# Side-chain swaps in an antibody against a DUF3037 protein

A helix-borne glutamine, flanked by leucines, lies in the chosen site on our target, a DUF3037 domain-containing protein from Bacteroidota. What should an antibody Fv offer such a surface?

Target: MPEKTLYEYAVVRLVPRVEREEFINVGVALYCRKNRFANVLFHIDETRAHLLCPDVDLEMIRKHLESFVKICVGDKDGGKLATLDLTERFRWLTANRSTVIQCSPVHPGLCNDPAVTLQLLFEKLVL

Starting design: VH: QVQLQESGPGLVKPSETLSLTCTVSGFSVIGNFWHWVRQAPGKGLEWLGVIQSKGNTYYNTPFTSRLTISVDTSKNQFSLKLSSVTAADTAVYYCARLRPLHFSHWGQGTLVTVSS VL: EIVLTQSPDFQSVTPKEKVTITCRASQSVDKGLHWYQQKPDQSPKLLIKHASTRASGIPSRFSGSGSGTDFTLTINSLEAEDAATYYCQQLRTSRSTFGQGTKLEIK

Backbone model:
Amino acid sequence: MPEKTLYEYAVVRLVPRVEREEFINVGVALYCRKNRFANVLFHIDETRAHLLCPDVDLEMIRKHLESFVKICVGDKDGGKLATLDLTERFRWLTANRSTVIQCSPVHPGLCNDPAVTLQLLFEKLVL
Amino acid sequence: QVQLQESGPGLVKPSETLSLTCTVSGFSVIGNFWHWVRQAPGKGLEWLGVIQSKGNTYYNTPFTSRLTISVDTSKNQFSLKLSSVTAADTAVYYCARLRPLHFSHWGQGTLVTVSS
Amino acid sequence: EIVLTQSPDFQSVTPKEKVTITCRASQSVDKGLHWYQQKPDQSPKLLIKHASTRASGIPSRFSGSGSGTDFTLTINSLEAEDAATYYCQQLRTSRSTFGQGTKLEIK
């Protein structure tokens, strides 16, 4: 049996009108401490987004998601938050917030390869 | 819609560095997995490597000493450099987007000839 | 490294025939095996993803089956435009590999 490692993931949600609590899934963030892995994939279905909120500013949303990715991977252009430790970045990104980009609860699992698992979850939950 | 386009010199001299760029349109390079695949004339597809984020690259074993894949987020591009080329590196080079676990989008390919 | 071995390397076939191409993996890839068609001077085109799911716009005459180490691509009632080279591909880890290819020619 191949050895499996513990990972944690959260679904990234677009919540165009936070007070309405309506959302669509736009990404998956995944963290694996043992592999020192943290990354996120995102995709916005523009038709679904506009059906949910006709006036949604998709350009602004894409910039927020790009910042989310930069913080997650520790990119120098991700600002002060991206300088935090890998675990701290993931915990900060997945913490409960009342913003237009939110995360689901964190879910644990076991995987052989966290990058592959991220892509499987992304296909299942976002695409 | 997502489009990928390879660009770079079509002729490279032996021992020099082959350098190619893939320009991505209709989608951000951020948050994706970007691959290079090549095909020598009359031969099969050969996977070269992937970049998924800063510092996250994986290369096919024969190329680990010669291959560099990088991303330029400001230009929405990713690139390949293959050093110390020989005639065996003559091939059509494709850039490709992985989504998920399969190559959903391919560039048109660019032929690079290694010749004196 | 996971090696993918296709069979046959080459096949000359008559239109309307059923064609079967196999791909054997050196290790289990579960259902993570994908099939591509490549016509001369063109980029590869995804046919079958995840062993058995047709990609969008792919005719129903193409089907795939298998799991683990043994996989099959089937073309029912072959058409002239199906003359191409077919590749299997896996990504069980972050390193991908392709089969060596199967070339189909139409008589």

Numbering runs sequentially along each chain. All structures and outcomes here come from comparing computed models, not from measurement.

That glutamine is target Q119. The starting design, our first running best, meets it with CDR-H1 and CDR-H3.

## Heavy-chain F33L

Heavy-chain F33, in CDR-H1, rests against target L41, A115 and Q119. Would F33L be preferred over the running best?

Result: No, the running best is predicted to bind far better. The variant has no reliable pose, perhaps because leucine cannot fill the ring's space.

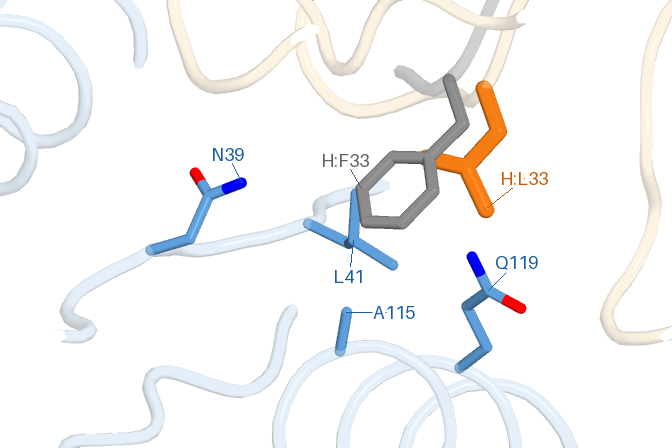
Heavy-chain F33L beside target N39, L41, A115 and Q119, with the old side chain gray, the new one orange and target residues blue. Each close-up shows one of several predicted models, with close polar atoms joined by dashes; the discussion ignores those that don't recur across predictions.

## Heavy-chain N56D and L101F

Heavy-chain N56, in CDR-H2, has no steady partner, while heavy-chain L101, in CDR-H3, lies against target V116, Q119 and L120. Do N56D and L101F make a weaker binder?

Result: Yes, a far weaker one in prediction, with no trustworthy placement. Either the added charge or the larger ring could be responsible.

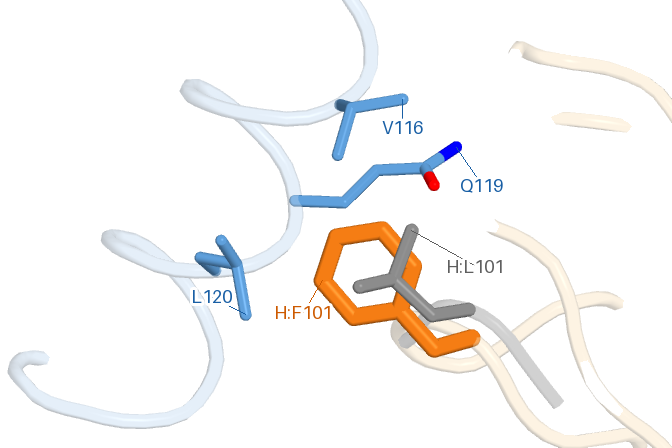
Heavy-chain L101F with target V116, Q119 and L120.

## Heavy-chain L101W

Would L101W, putting tryptophan where this heavy-chain leucine meets target V116, Q119 and L120, compromise the hold?

Result: Yes, the predicted hold suffers badly, and the pose becomes uncertain. The double ring is probably too bulky against this helix.

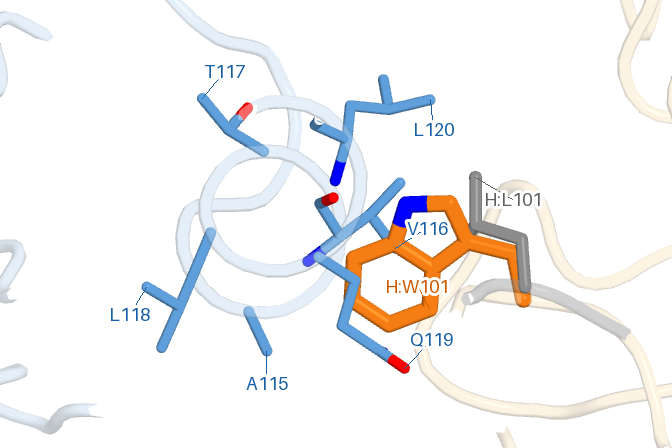
Heavy-chain L101W, overlaid on the running best's pose, with target V116, Q119 and L120.

## Heavy-chain F33W

F33W enlarges the heavy-chain ring that touches target L41, A115 and Q119. Is that an improvement or a regression?

Result: A large predicted regression, with no dependable pose. Being aromatic is apparently not enough, and size may matter too.

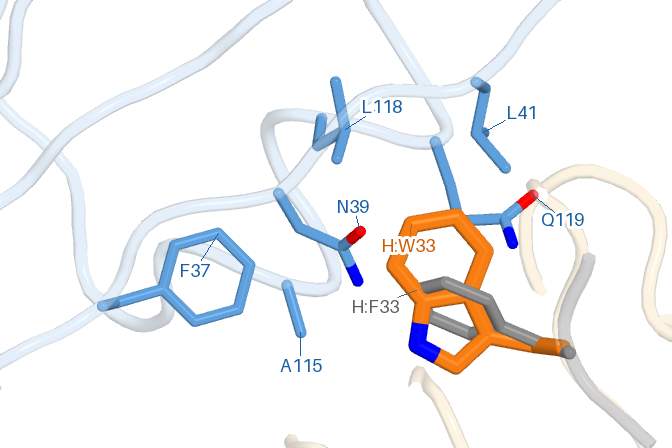
Heavy-chain F33W with target F37, L41, A115 and Q119.

## Heavy-chain L101N

Heavy-chain L101N puts a similarly sized amide in leucine's place beside target V116, Q119 and L120. Can we make this swap without losing binding?

Result: No, binding is expected to drop, and the model cannot place the antibody confidently. A polar group likely suits the greasy patch poorly.

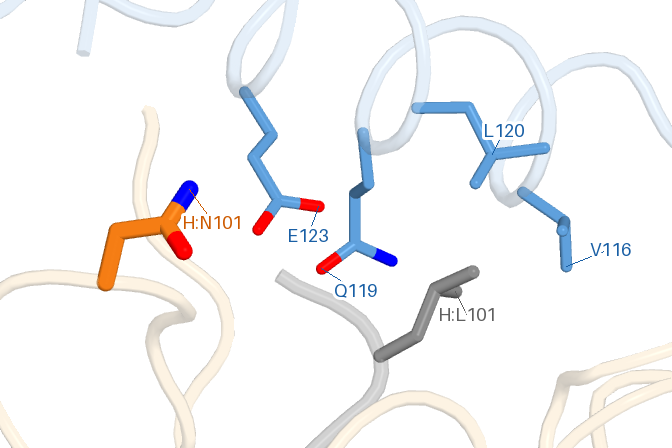
Heavy-chain L101N, overlaid on the running best's pose, with target V116, Q119, L120 and E123.

## Heavy-chain F33S

Heavy-chain F33S trades the ring against target L41, A115 and Q119 for a small polar side chain. Which way does binding move?

Result: Sharply downward in the model, with no settled pose. Since leucine and tryptophan also lose, the spot seems fitted to phenylalanine.

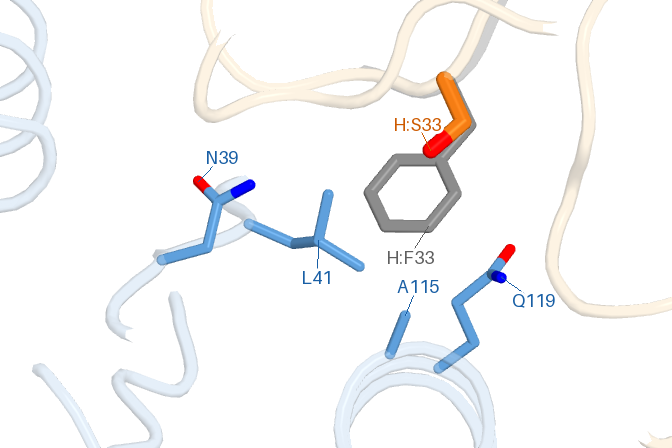
Heavy-chain F33S, overlaid on the running best's pose, with target N39, L41, A115 and Q119.

## Heavy-chain L101I

Heavy-chain L101I only moves a branch in the side chain touching target V116, Q119 and L120. Would this variant be preferred?

Result: No, the running best has better computed binding, and the variant's placement is uncertain. This position appears to need leucine's shape as well as its hydrophobicity.

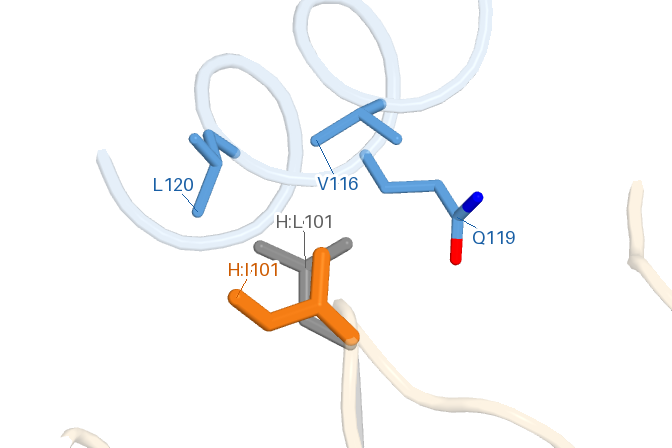
Heavy-chain L101I with target V116, Q119 and L120.

## Heavy-chain P100H and light-chain S94R

Heavy-chain P100, in CDR-H3, sits against target Q119 and E123. Light-chain S94, in CDR-L3, hydrogen-bonds to target D113 through both backbone and side chain. Do P100H and S94R weaken the binder?

Result: Yes, it is predicted to be much weaker, and no reliable pose emerges. Arginine may be too long to replace serine's bond despite its suitable charge, but the histidine could equally be at fault.

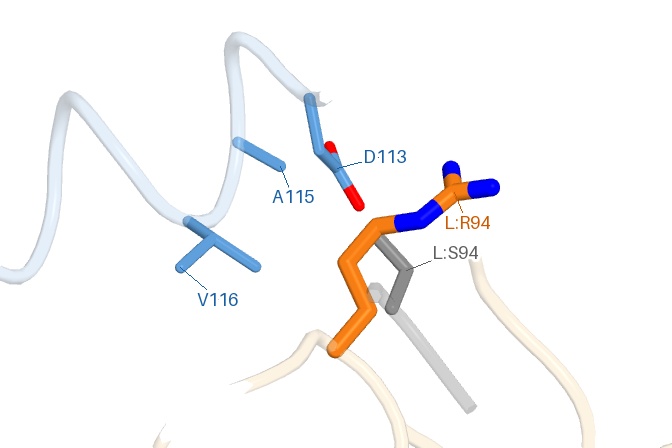
Light-chain S94R with target D113, A115 and V116.

## Heavy-chain R99S

Heavy-chain R99, in CDR-H3, hydrogen-bonds to target H43 and leans on it, along with target F122 and L127. Would R99S compromise the hold?

Result: Unlikely; the predicted hold stays about the same, and we keep arginine. Serine makes no steady contact, so arginine's contacts seem to add little net benefit in this design.

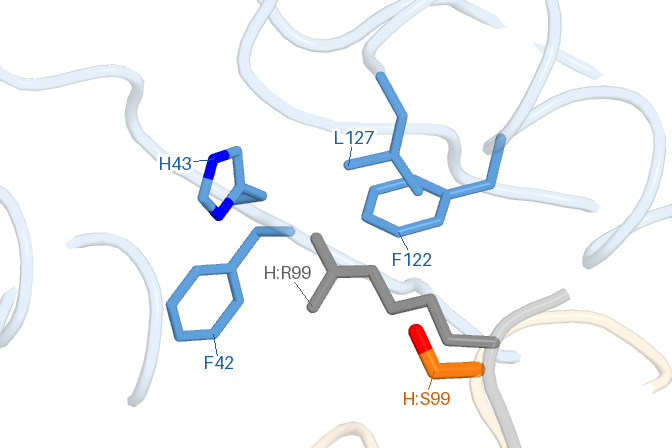
Heavy-chain R99S with target F42, H43, F122 and L127.

## Heavy-chain N32T

Heavy-chain N32, in CDR-H1, only grazes target L41. Is N32T an improvement or a regression?

Result: A large computed regression, leaving the pose unresolved. So faint a contact does not explain it; asparagine may instead support the loop's shape.

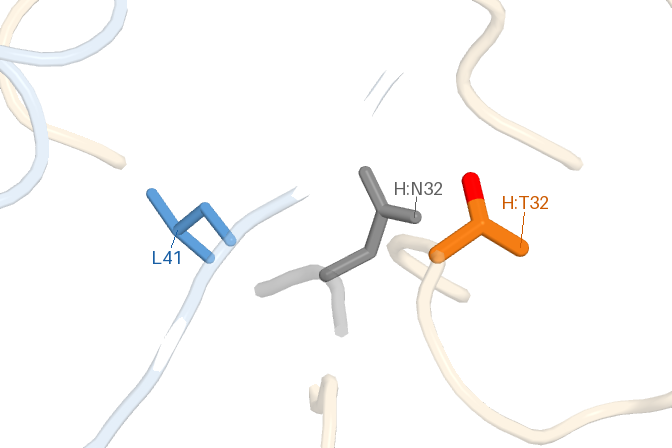
Heavy-chain N32T with target L41.

## Light-chain R92Y

Light-chain R92, in CDR-L3, brushes target N112, D113 and V116. Can we order R92Y without worrying about losing binding?

Result: Yes, predicted binding improves greatly, and this variant becomes the running best. Tyrosine itself only skims target N112 and V116. Elsewhere, heavy-chain R99 gains a hydrogen bond to the backbone of target F42, and heavy-chain P100 reaches target L127. Heavy-chain S28 and I30 lose their contacts with target E66, and heavy-chain F33 loses target L41.

Tyrosine's own contacts do not account for the gain. The antibody may be seating itself differently.

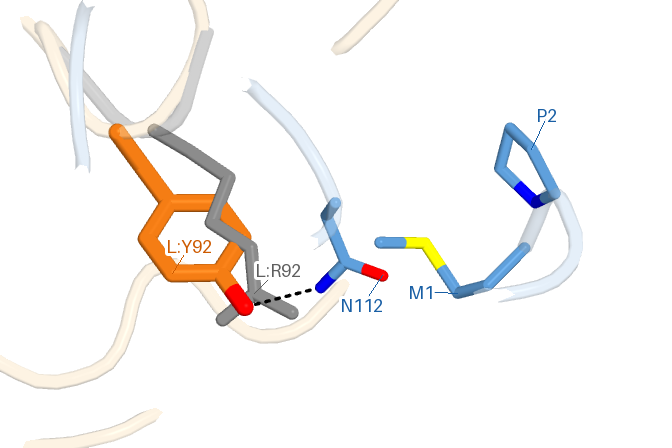
Light-chain R92Y with target M1, P2 and N112.

## Heavy-chain Q52D

Heavy-chain Q52, in CDR-H2, makes a backbone hydrogen bond to target N39, on a strand. Which way does Q52D move binding?

Result: Steeply downward in prediction, with no convincing placement. A shorter, charged side chain may be hard to accommodate beside this strand.

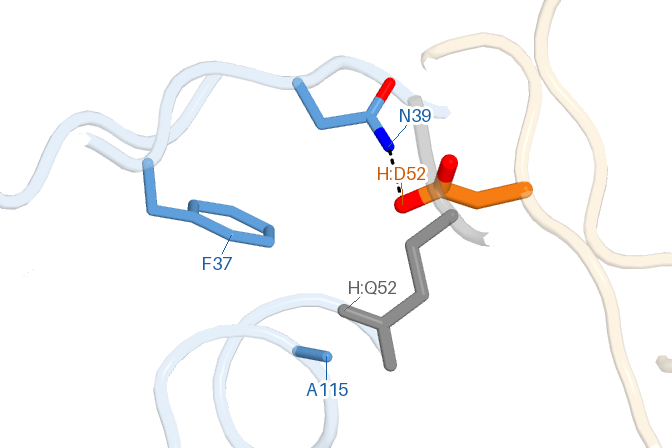
Heavy-chain Q52D with target F37, N39 and A115.

## Heavy-chain L98N and P100I

In CDR-H3, heavy-chain L98 now scarcely reaches target Q119, while heavy-chain P100 contacts target Q119, E123 and L127. Would L98N with P100I be preferred?

Result: Yes, the variant is predicted to bind far better, and both swaps carry forward. Heavy-chain N98 hydrogen-bonds to target Q119, as do the backbones of heavy-chain I100 and L101. The isoleucine also nestles against target F122, E123 and L127.

Replacing proline frees a backbone NH, and asparagine supplies an amide, so the pair plausibly satisfies the target glutamine better. Neither swap can be credited alone.

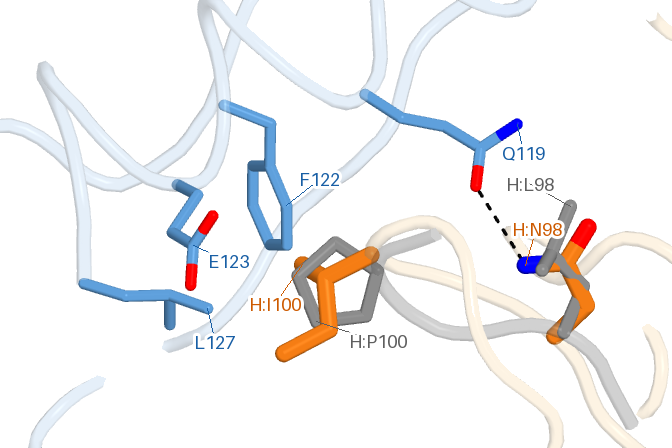
Heavy-chain P100I and L98N with target Q119, F122, E123 and L127.

## Light-chain S94T

Light-chain S94T adds a methyl group to the serine bonded to target D113. Does it make a weaker binder?

Result: Yes, weaker as modelled. Threonine keeps the bonds to target D113, but hydrogen bonds vanish between the heavy-chain I100 backbone and target Q119, and between light-chain H50 and target E123. The methyl may nudge the antibody out of alignment.

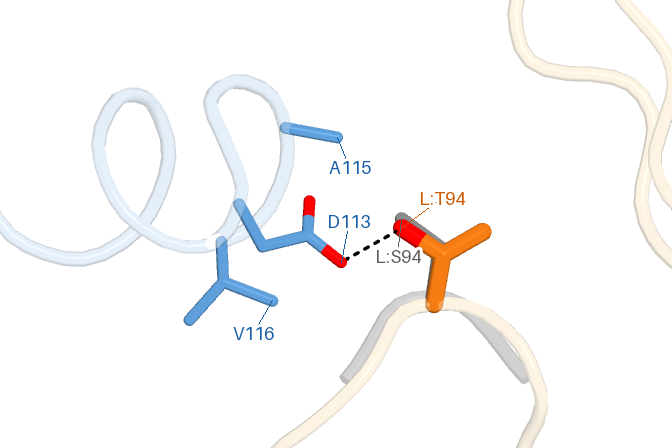
Light-chain S94T with target D113, A115 and V116.

## Heavy-chain G55A

Heavy-chain G55, in CDR-H2, makes no lasting contact with the target. Would G55A compromise the hold?

Result: Unlikely; the hold is predicted to tighten, and the swap joins the running best. Alanine has no steady contact either, but heavy-chain N56 now rests on target F37, and heavy-chain framework residue T73 hydrogen-bonds to target D77. Less flexible than glycine, alanine may steady the loop.

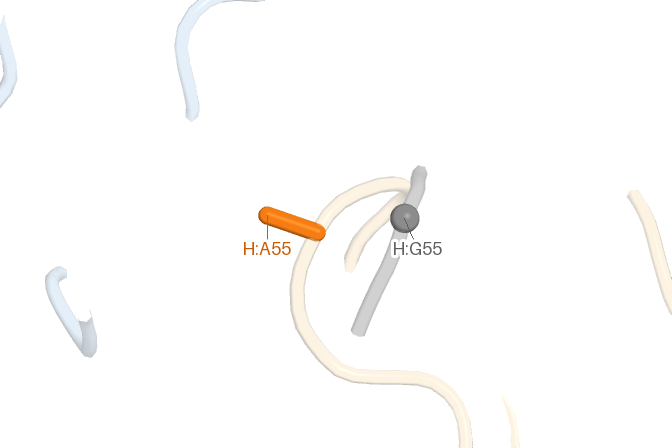
Heavy-chain G55A, with no target residue close enough to draw.

## Heavy-chain Q52W and R99L

Heavy-chain Q52 has its backbone bond to target N39, while heavy-chain R99 bonds to the backbone of target F42 and touches target F122. Are Q52W and R99L together an improvement or a regression?

Result: A large predicted regression. Tryptophan lies against target F37 and N39, and heavy-chain G31 gains a backbone bond to target N39, but leucine merely grazes target Q119. Heavy-chain N56 loses target F37 and its bond to the target R36 backbone, and heavy-chain I30 loses a contact it had regained with target E66. Tryptophan may displace its neighbors, though losing arginine could also matter.

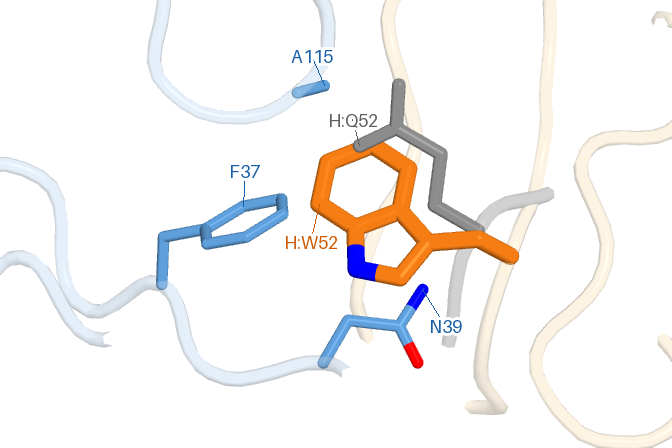
Heavy-chain Q52W with target F37, N39 and A115.

## What does this target want?

The overall best combines light-chain R92Y with heavy-chain G55A, L98N and P100I. It has a confidently modelled interface and is predicted to bind far better than the start.

Final design: VH: QVQLQESGPGLVKPSETLSLTCTVSGFSVIGNFWHWVRQAPGKGLEWLGVIQSKANTYYNTPFTSRLTISVDTSKNQFSLKLSSVTAADTAVYYCARNRILHFSHWGQGTLVTVSS VL: EIVLTQSPDFQSVTPKEKVTITCRASQSVDKGLHWYQQKPDQSPKLLIKHASTRASGIPSRFSGSGSGTDFTLTINSLEAEDAATYYCQQLYTSRSTFGQGTKLEIK

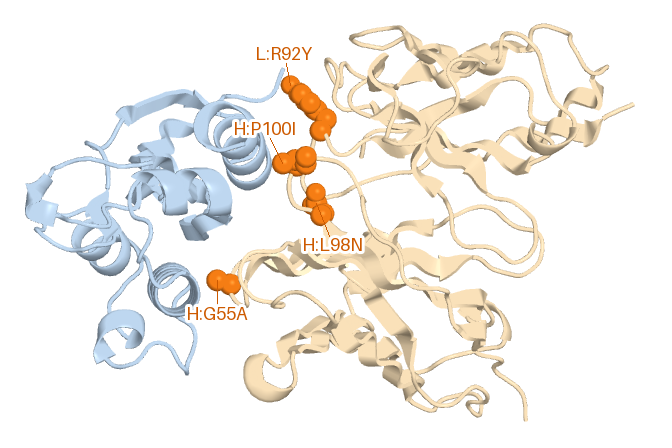
The whole final complex, with the target pale blue, the binder pale orange and side chains that differ from the start as orange spheres.

The predictions favor hydrogen bonds to target Q119, surrounded by closely fitted hydrophobic side chains. On the heavy chain, that means phenylalanine at 33, leucine at 101, and asparagine at 98 paired with isoleucine at 100. Around this core they favor heavy-chain N32, Q52 and A55, light-chain Y92, and a small serine at light-chain 94 facing target D113.

They disfavor resizing or reshaping heavy-chain F33 and L101, making either polar, placing aspartate at heavy-chain 52, or adding bulk at light-chain 94. Contacts alone are an imperfect guide: heavy-chain R99 looks well connected yet is replaceable by serine in the starting design, while loop positions that hardly meet the target can shift predicted binding greatly.